# Fitting a helical minibinder to Lipoprotein-28

A leucine sits on a loop of Lipoprotein-28, our target, and the starting binder surrounds it with aromatic rings. That binder has 85 residues and meets the target with two helices.

Target sequence: MAGYSKKIKTVAQIKEGATVAILNDPTNLGRALLLLQKEKLITLKEGKGLLPTALDITDNPRHLQIMELEGAQLPRVLDDPKVDVAIISTTYIQQTGLSPCTTAYLLKIRIRRM

Starting binder: SEFEFFEKYFRSFIRNFKKLFRLERRMKKKKNLSKKERRRLNRFFAEQFKEEFEFFRELVKYGRKNFPEKKIEELIKEFKRKIKQ

In silico complex, binder last:
Amino acid sequence: MAGYSKKIKTVAQIKEGATVAILNDPTNLGRALLLLQKEKLITLKEGKGLLPTALDITDNPRHLQIMELEGAQLPRVLDDPKVDVAIISTTYIQQTGLSPCTTAYLLKIRIRRM
Amino acid sequence: SEFEFFEKYFRSFIRNFKKLFRLERRMKKKKNLSKKERRRLNRFFAEQFKEEFEFFRELVKYGRKNFPEKKIEELIKEFKRKIKQ
Repeated sequence: MAGYSKKIKTVAQIKEGATVAILNDPTNLGRALLLLQKEKLITLKEGKGLLPTALDITDNPRHLQIMELEGAQLPRVLDDPKVDVAIISTTYIQQTGLSPCTTAYLLKIRIRRM
Repeated sequence: SEFEFFEKYFRSFIRNFKKLFRLERRMKKKKNLSKKERRRLNRFFAEQFKEEFEFFRELVKYGRKNFPEKKIEELIKEFKRKIKQ
């Protein structure tokens, strides 16, 4: 799972109020939130372990706007002017128009132990 | 309940794991791949499956820490059965 963007190239470029698109199935949502916490972009409520939801965000210093998507919305996500970063698992990356094995990652935010 | 959410989470993981497996099979069926492209494809999926199995182990560890062992063993059996499909 990684963060992708056609607009920015580094985590430092994630602006105040940036929109972060995340798939809304429980596993993609939870893993994406854990990635955001690992990158120090948010803090999650303690005790949730691997199973956080957006309601568990306790600190959001850049005031990120979490946009929860269904898989049918993926084909347009990277070209959507409202979306700054999309956090996408490998199983869904092809639906964005990117090839899983030949994709040049535009921005890559990874949880090493995920 | 906390277990009901964990159960939905675990099943979401199973569905996504099966999608990764199907994606690998589709990509490896392509006949136009050069020798270099095939090696890159193999390495890419090997890393993805390594990450998913590592996450599976963490998910089972979390489940065993927080819920009855019998319930977790039933989910593990479901995973094994479904990845064979």

The leucine is target Leu51, and the site runs on past Pro26, Thr27 and Arg31 to Thr90 and Cys101. All structures here are computed, so every effect on binding is a prediction rather than a measurement. Each mutant is compared with the template, the best design so far.

## Tyr9Val

Binder Tyr9, in the first helix, touches target Pro26, Thr27, Leu50 and Leu51, with hydrogen bonds to Thr27 and the Leu50 backbone. With valine here, the mutant is predicted to bind better and becomes the template. Val9 keeps only the Pro26 and Leu51 contacts, so a compact side chain may fit between these loops more comfortably than a ring.

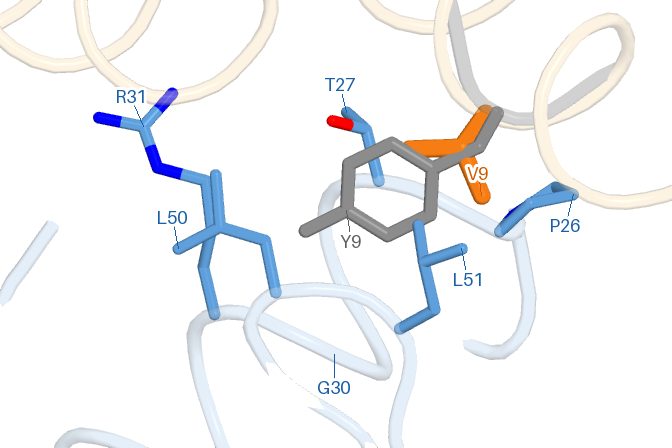
Tyr9Val beside Pro26, Thr27, Leu50 and Leu51, with the old side chain gray, the new one orange and target residues blue. In every panel, a dashed line is a polar contact in that particular model; only those that persist from model to model count as bonds in the text.

## Leu23Lys

Farther along that helix, Leu23 rests against target Thr90 and Gln94. Lysine leaves predicted affinity about level, and the template stays. Lys23 shifts to target Thr91 and hydrogen-bonds to its backbone, perhaps repaying the lost packing.

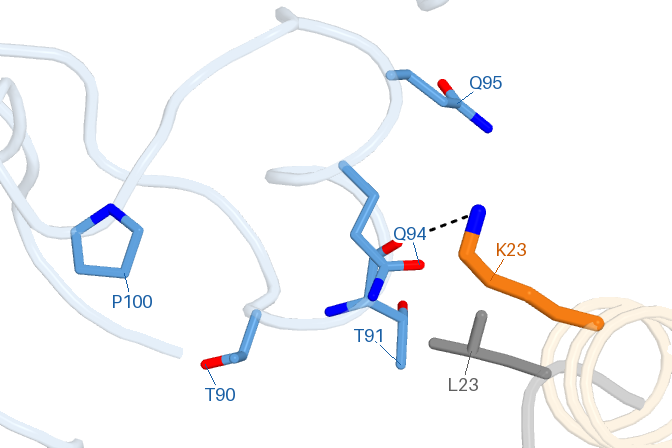
Leu23Lys near target Thr90, Thr91 and Gln94.

## Ser12His and Lys19Gln

In the first helix, Ser12 hydrogen-bonds to target Asp25 and the Thr27 backbone, while Lys19 touches Thr91 and bonds to Tyr92. The double replacement comes out behind in the prediction and is dropped. His12 touches only Pro26 and Gln19 only Thr91, and binder Asn16 loses its bond to Asp25. The missing hydrogen bonds probably matter, though neither replacement can be blamed alone.

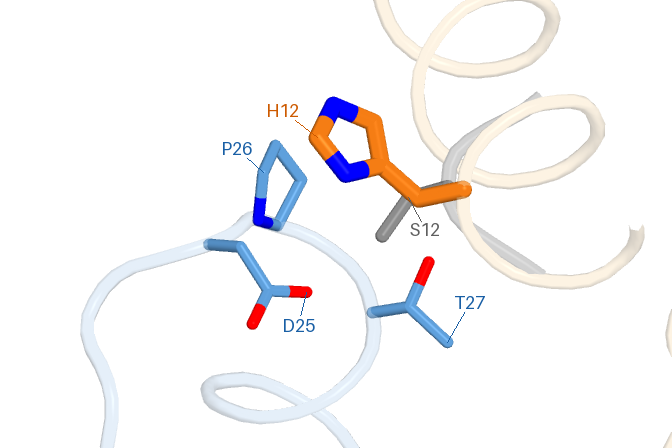
Ser12His with target Asp25, Pro26 and Thr27.

## Tyr62Phe

Tyr62, in the binder's second helix, lies against target Gly49 and Leu51. Removing its hydroxyl makes no real difference to the prediction, so tyrosine stays. Phenylalanine keeps both contacts, suggesting that the ring does the work.

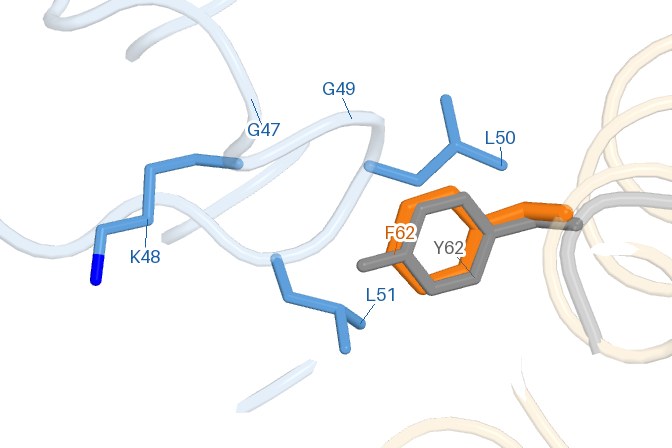
Tyr62Phe along the target loop from Gly47 to Leu51.

## Glu54Val

Second-helix Glu54 has no lasting contact with the target. The valine mutant is predicted to bind about as well and is not kept. Valine finds no partner either, which may be why losing the charge matters little.

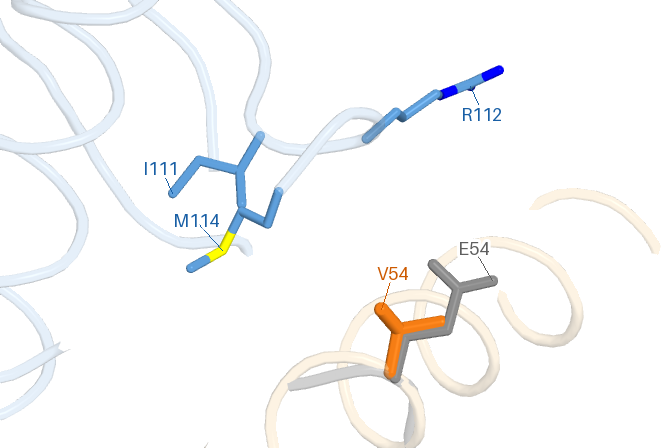
Glu54Val with target Ile111, Arg112 and Met114.

## Phe13Asp

Phe13, in the first helix, only grazes target Thr27 and Arg31. Aspartate brings a large predicted loss and is discarded. It grazes the same residues, but binder Ser12 loses its bond to the Thr27 backbone and Asn16 its bond to Asp25. The ring may support the binder's own packing and position those neighbors, a job unsuited to a small, charged group.

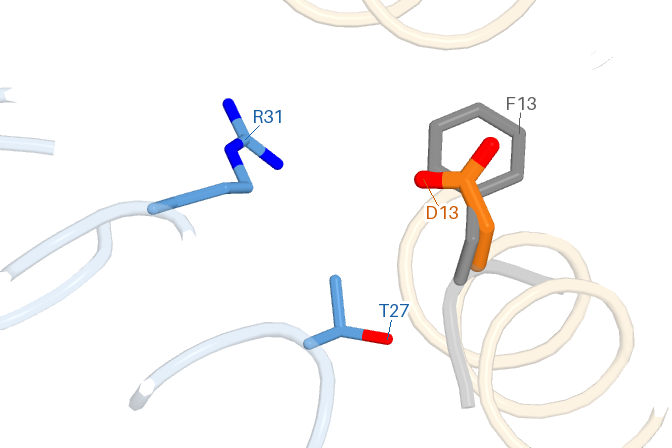
Phe13Asp near target Thr27 and Arg31.

## Met27Glu

Late in the first helix, Met27 leans on target Pro100. With glutamate, predicted binding hardly moves, and the template is unchanged. Glu27 makes no steady contact, so the methionine's contribution seems small.

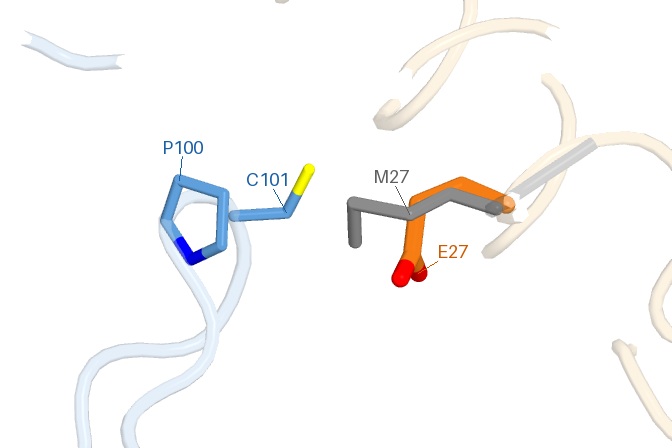
Met27Glu beside target Pro100 and Cys101.

## Leu59Phe

Binder Leu59 meets target Leu50 from the second helix. The phenylalanine mutant is predicted to bind far worse, so leucine remains. The mutant cannot be placed reliably on the target, leaving no contacts to interpret. Crowding by the larger, rigid ring is only a guess.

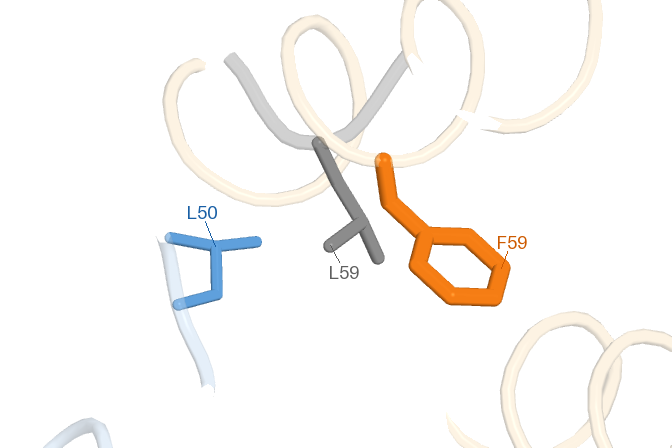
Leu59Phe with target Leu50.

## Lys19Leu

Binder Lys19 lies on target Thr91 and hydrogen-bonds to Tyr92. Leucine comes out even in the prediction and is not adopted here. It rests against both residues, so nonpolar contact may offset the lost bond.

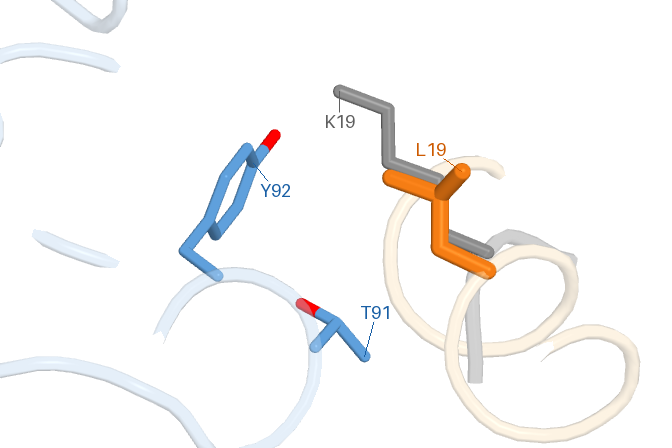
Lys19Leu next to target Thr91 and Tyr92.

## Phe55Tyr

In the second helix, Phe55 sits against target Arg31 and Leu50. With tyrosine the modelled interface improves, and this replacement joins Val9 in the template. The ring keeps both contacts and adds a hydrogen bond to target Thr27. The likely benefit is a hydroxyl that finds a polar partner at no cost in packing.

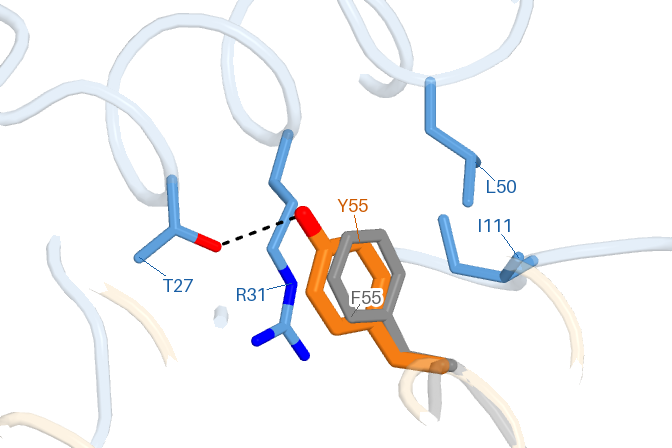
Phe55Tyr among target Thr27, Arg31 and Leu50.

## Glu58Tyr

One turn along, binder Glu58 just brushes target Leu50. Predicted affinity is much lower with tyrosine, and glutamate stays. Tyr58 presses against Leu50, while binder Phe5 loses target Thr53, and Ser12 loses Pro26 and trades its Thr27 backbone bond for another bond to that residue. The added bulk may nudge the first helix out of position.

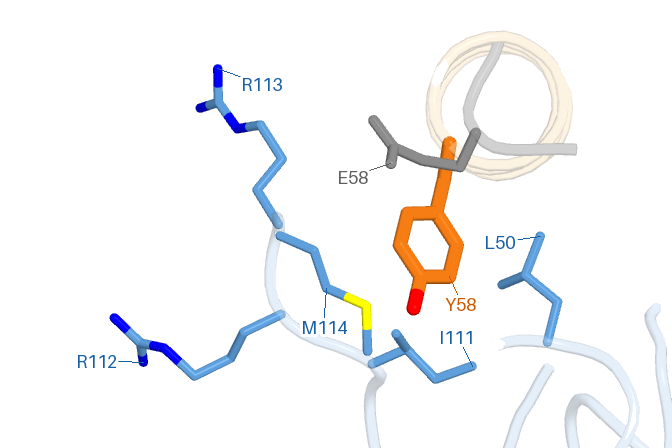
Glu58Tyr with target Leu50 and Ile111 through Met114.

## Tyr62Phe with Tyr55 in place

Binder Tyr62 still contacts target Gly49 and Leu51 in the current template. Phenylalanine again yields neither a predicted gain nor a loss, and is left out. It holds those contacts and also reaches Lys48, so the hydroxyl again looks dispensable.

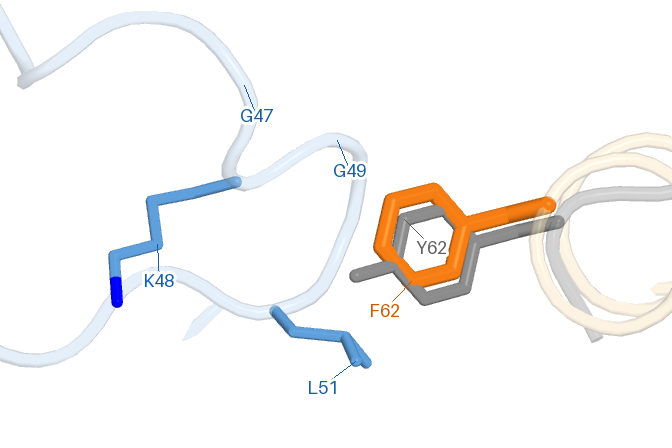
Tyr62Phe beside target Lys48, Gly49 and Leu51.

## Met27Ser

This replacement shortens binder Met27, which touches target Pro100. The prediction is essentially unchanged, as is the template. Serine scarcely reaches Pro100, and binder Phe44 loses target Cys101. As with glutamate, this edge of the interface appears forgiving.

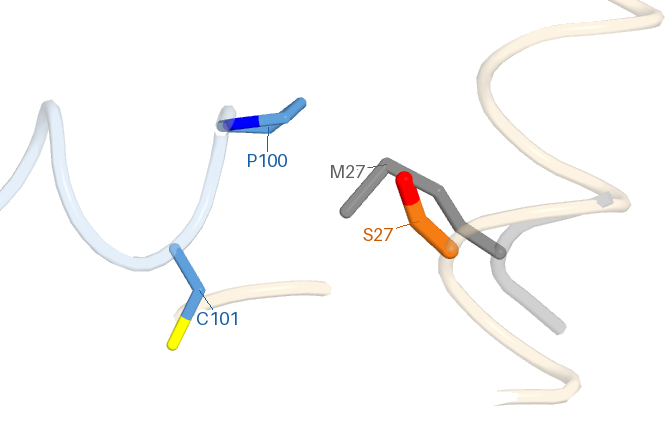
Met27Ser near target Pro100 and Cys101.

## Phe6Val and Leu41Tyr

First-helix Phe6 covers target Leu51, and second-helix Leu41 touches Cys101 at the site's other end. Replacing both puts the mutant far behind in the prediction, and neither change is kept. Tyr41 still meets Cys101, but Val6 hardly reaches Leu51, and binder Val9 and Ser12 lose packing against Thr27. Uncovering Leu51 is a plausible cause, although the bulkier Tyr41 could also be responsible.

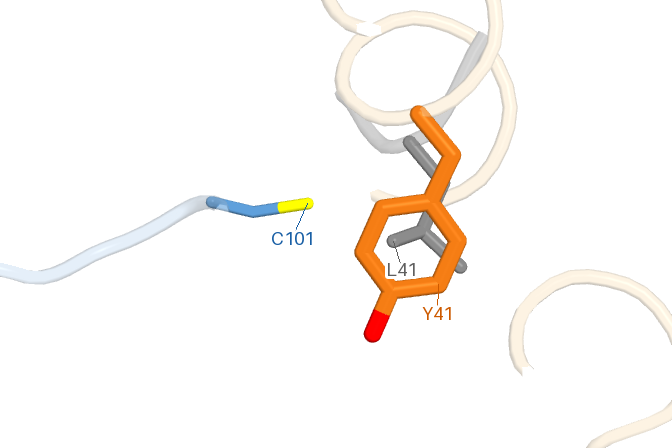
Leu41Tyr beside target Cys101.

## Phe5Tyr and Lys19Leu

Early in the first helix, Phe5 contacts target Leu51 and Thr53, while Lys19 still touches Thr91 and bonds to Tyr92. Together the replacements give a predicted gain, and both enter the template. Tyr5 keeps its partners and adds Pro26, and Leu19 lies against Thr91 and Tyr92. Leu19 alone was neutral on an earlier template, which hints at a role for Tyr5, but the gain may need both.

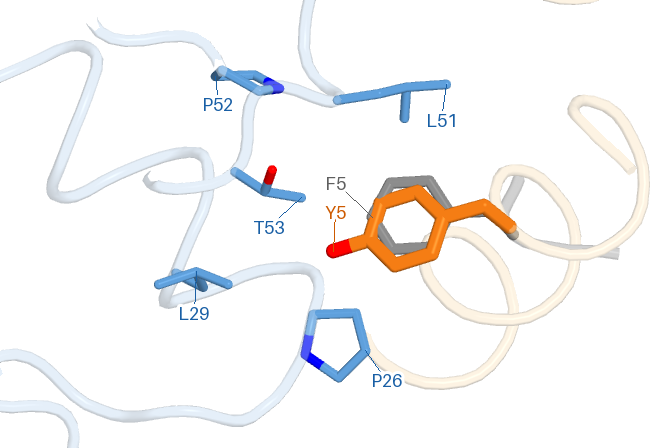
Phe5Tyr among target Pro26, Leu51 and Thr53.

## Gln48Ala

Gln48, in the second helix, both touches target Thr90 and hydrogen-bonds to it. Alanine is predicted to bind similarly, so glutamine stays. Ala48 keeps the contact without the bond, and a new backbone hydrogen bond between binder Asn16 and target Thr91 may compensate.

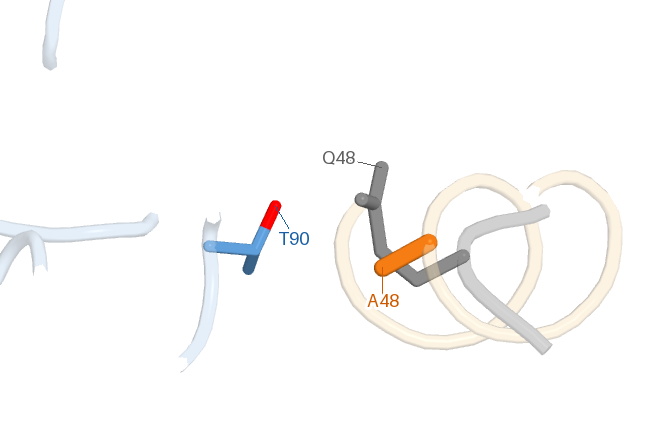
Gln48Ala next to target Thr90.

## Glu54Asp

Binder Glu54 still lacks a steady target partner. Shortening it to aspartate leaves the modelled interface about as good, and the template stands. Asp54 merely skims target Ile111 and Arg112, probably too lightly to matter.

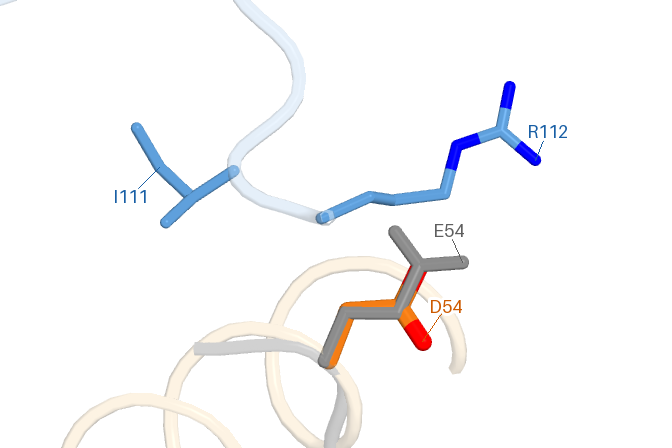
Glu54Asp with target Ile111 and Arg112.

## The design with Phe5Tyr, Tyr9Val, Lys19Leu and Phe55Tyr

The best design overall is: SEFEYFEKVFRSFIRNFKLLFRLERRMKKKKNLSKKERRRLNRFFAEQFKEEFEYFRELVKYGRKNFPEKKIEELIKEFKRKIKQ

It is predicted to bind far better than the starting binder, and its interface is modelled with confidence.

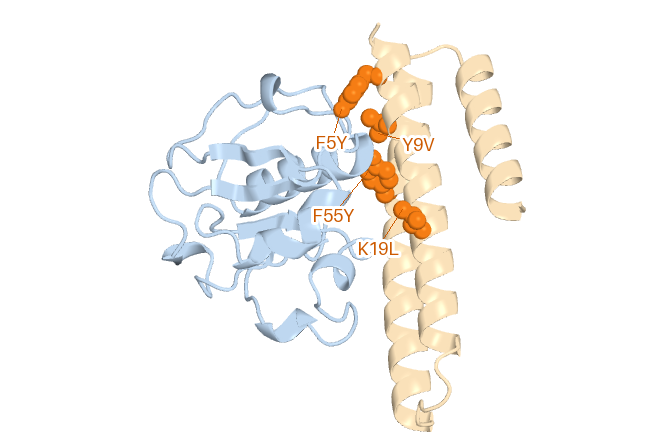
The whole final complex, with the target pale blue, the binder pale orange and the side chains that differ from the start as orange spheres.

## What this target wants from a binder

Around target Pro26, Leu50 and Leu51, the predictions favor hydrophobic side chains of carefully matched size. The best design has rings at binder positions 5, 6 and 62, a compact valine at 9 and leucine at 59. Either tyrosine or phenylalanine serves at 62.

Around target Asp25 and Thr27, they favor well-placed hydrogen bonds, supplied by binder Ser12, Asn16 and Tyr55. Binder Glu52 forms a salt bridge with target Arg31, and binder Leu20 and Phe44 cover Thr90, though these were never varied. Leucine suits position 19 alongside Tyr5, while positions 23, 27, 48 and 54 tolerate the replacements tried.

The predictions argue against tyrosine at 58, phenylalanine at 59 and aspartate in place of Phe13, as well as the pairs Ser12His with Lys19Gln and Phe6Val with Leu41Tyr. Overall, they favor adding contacts only where the first helix stays seated against the target's Asp25 to Thr27 stretch.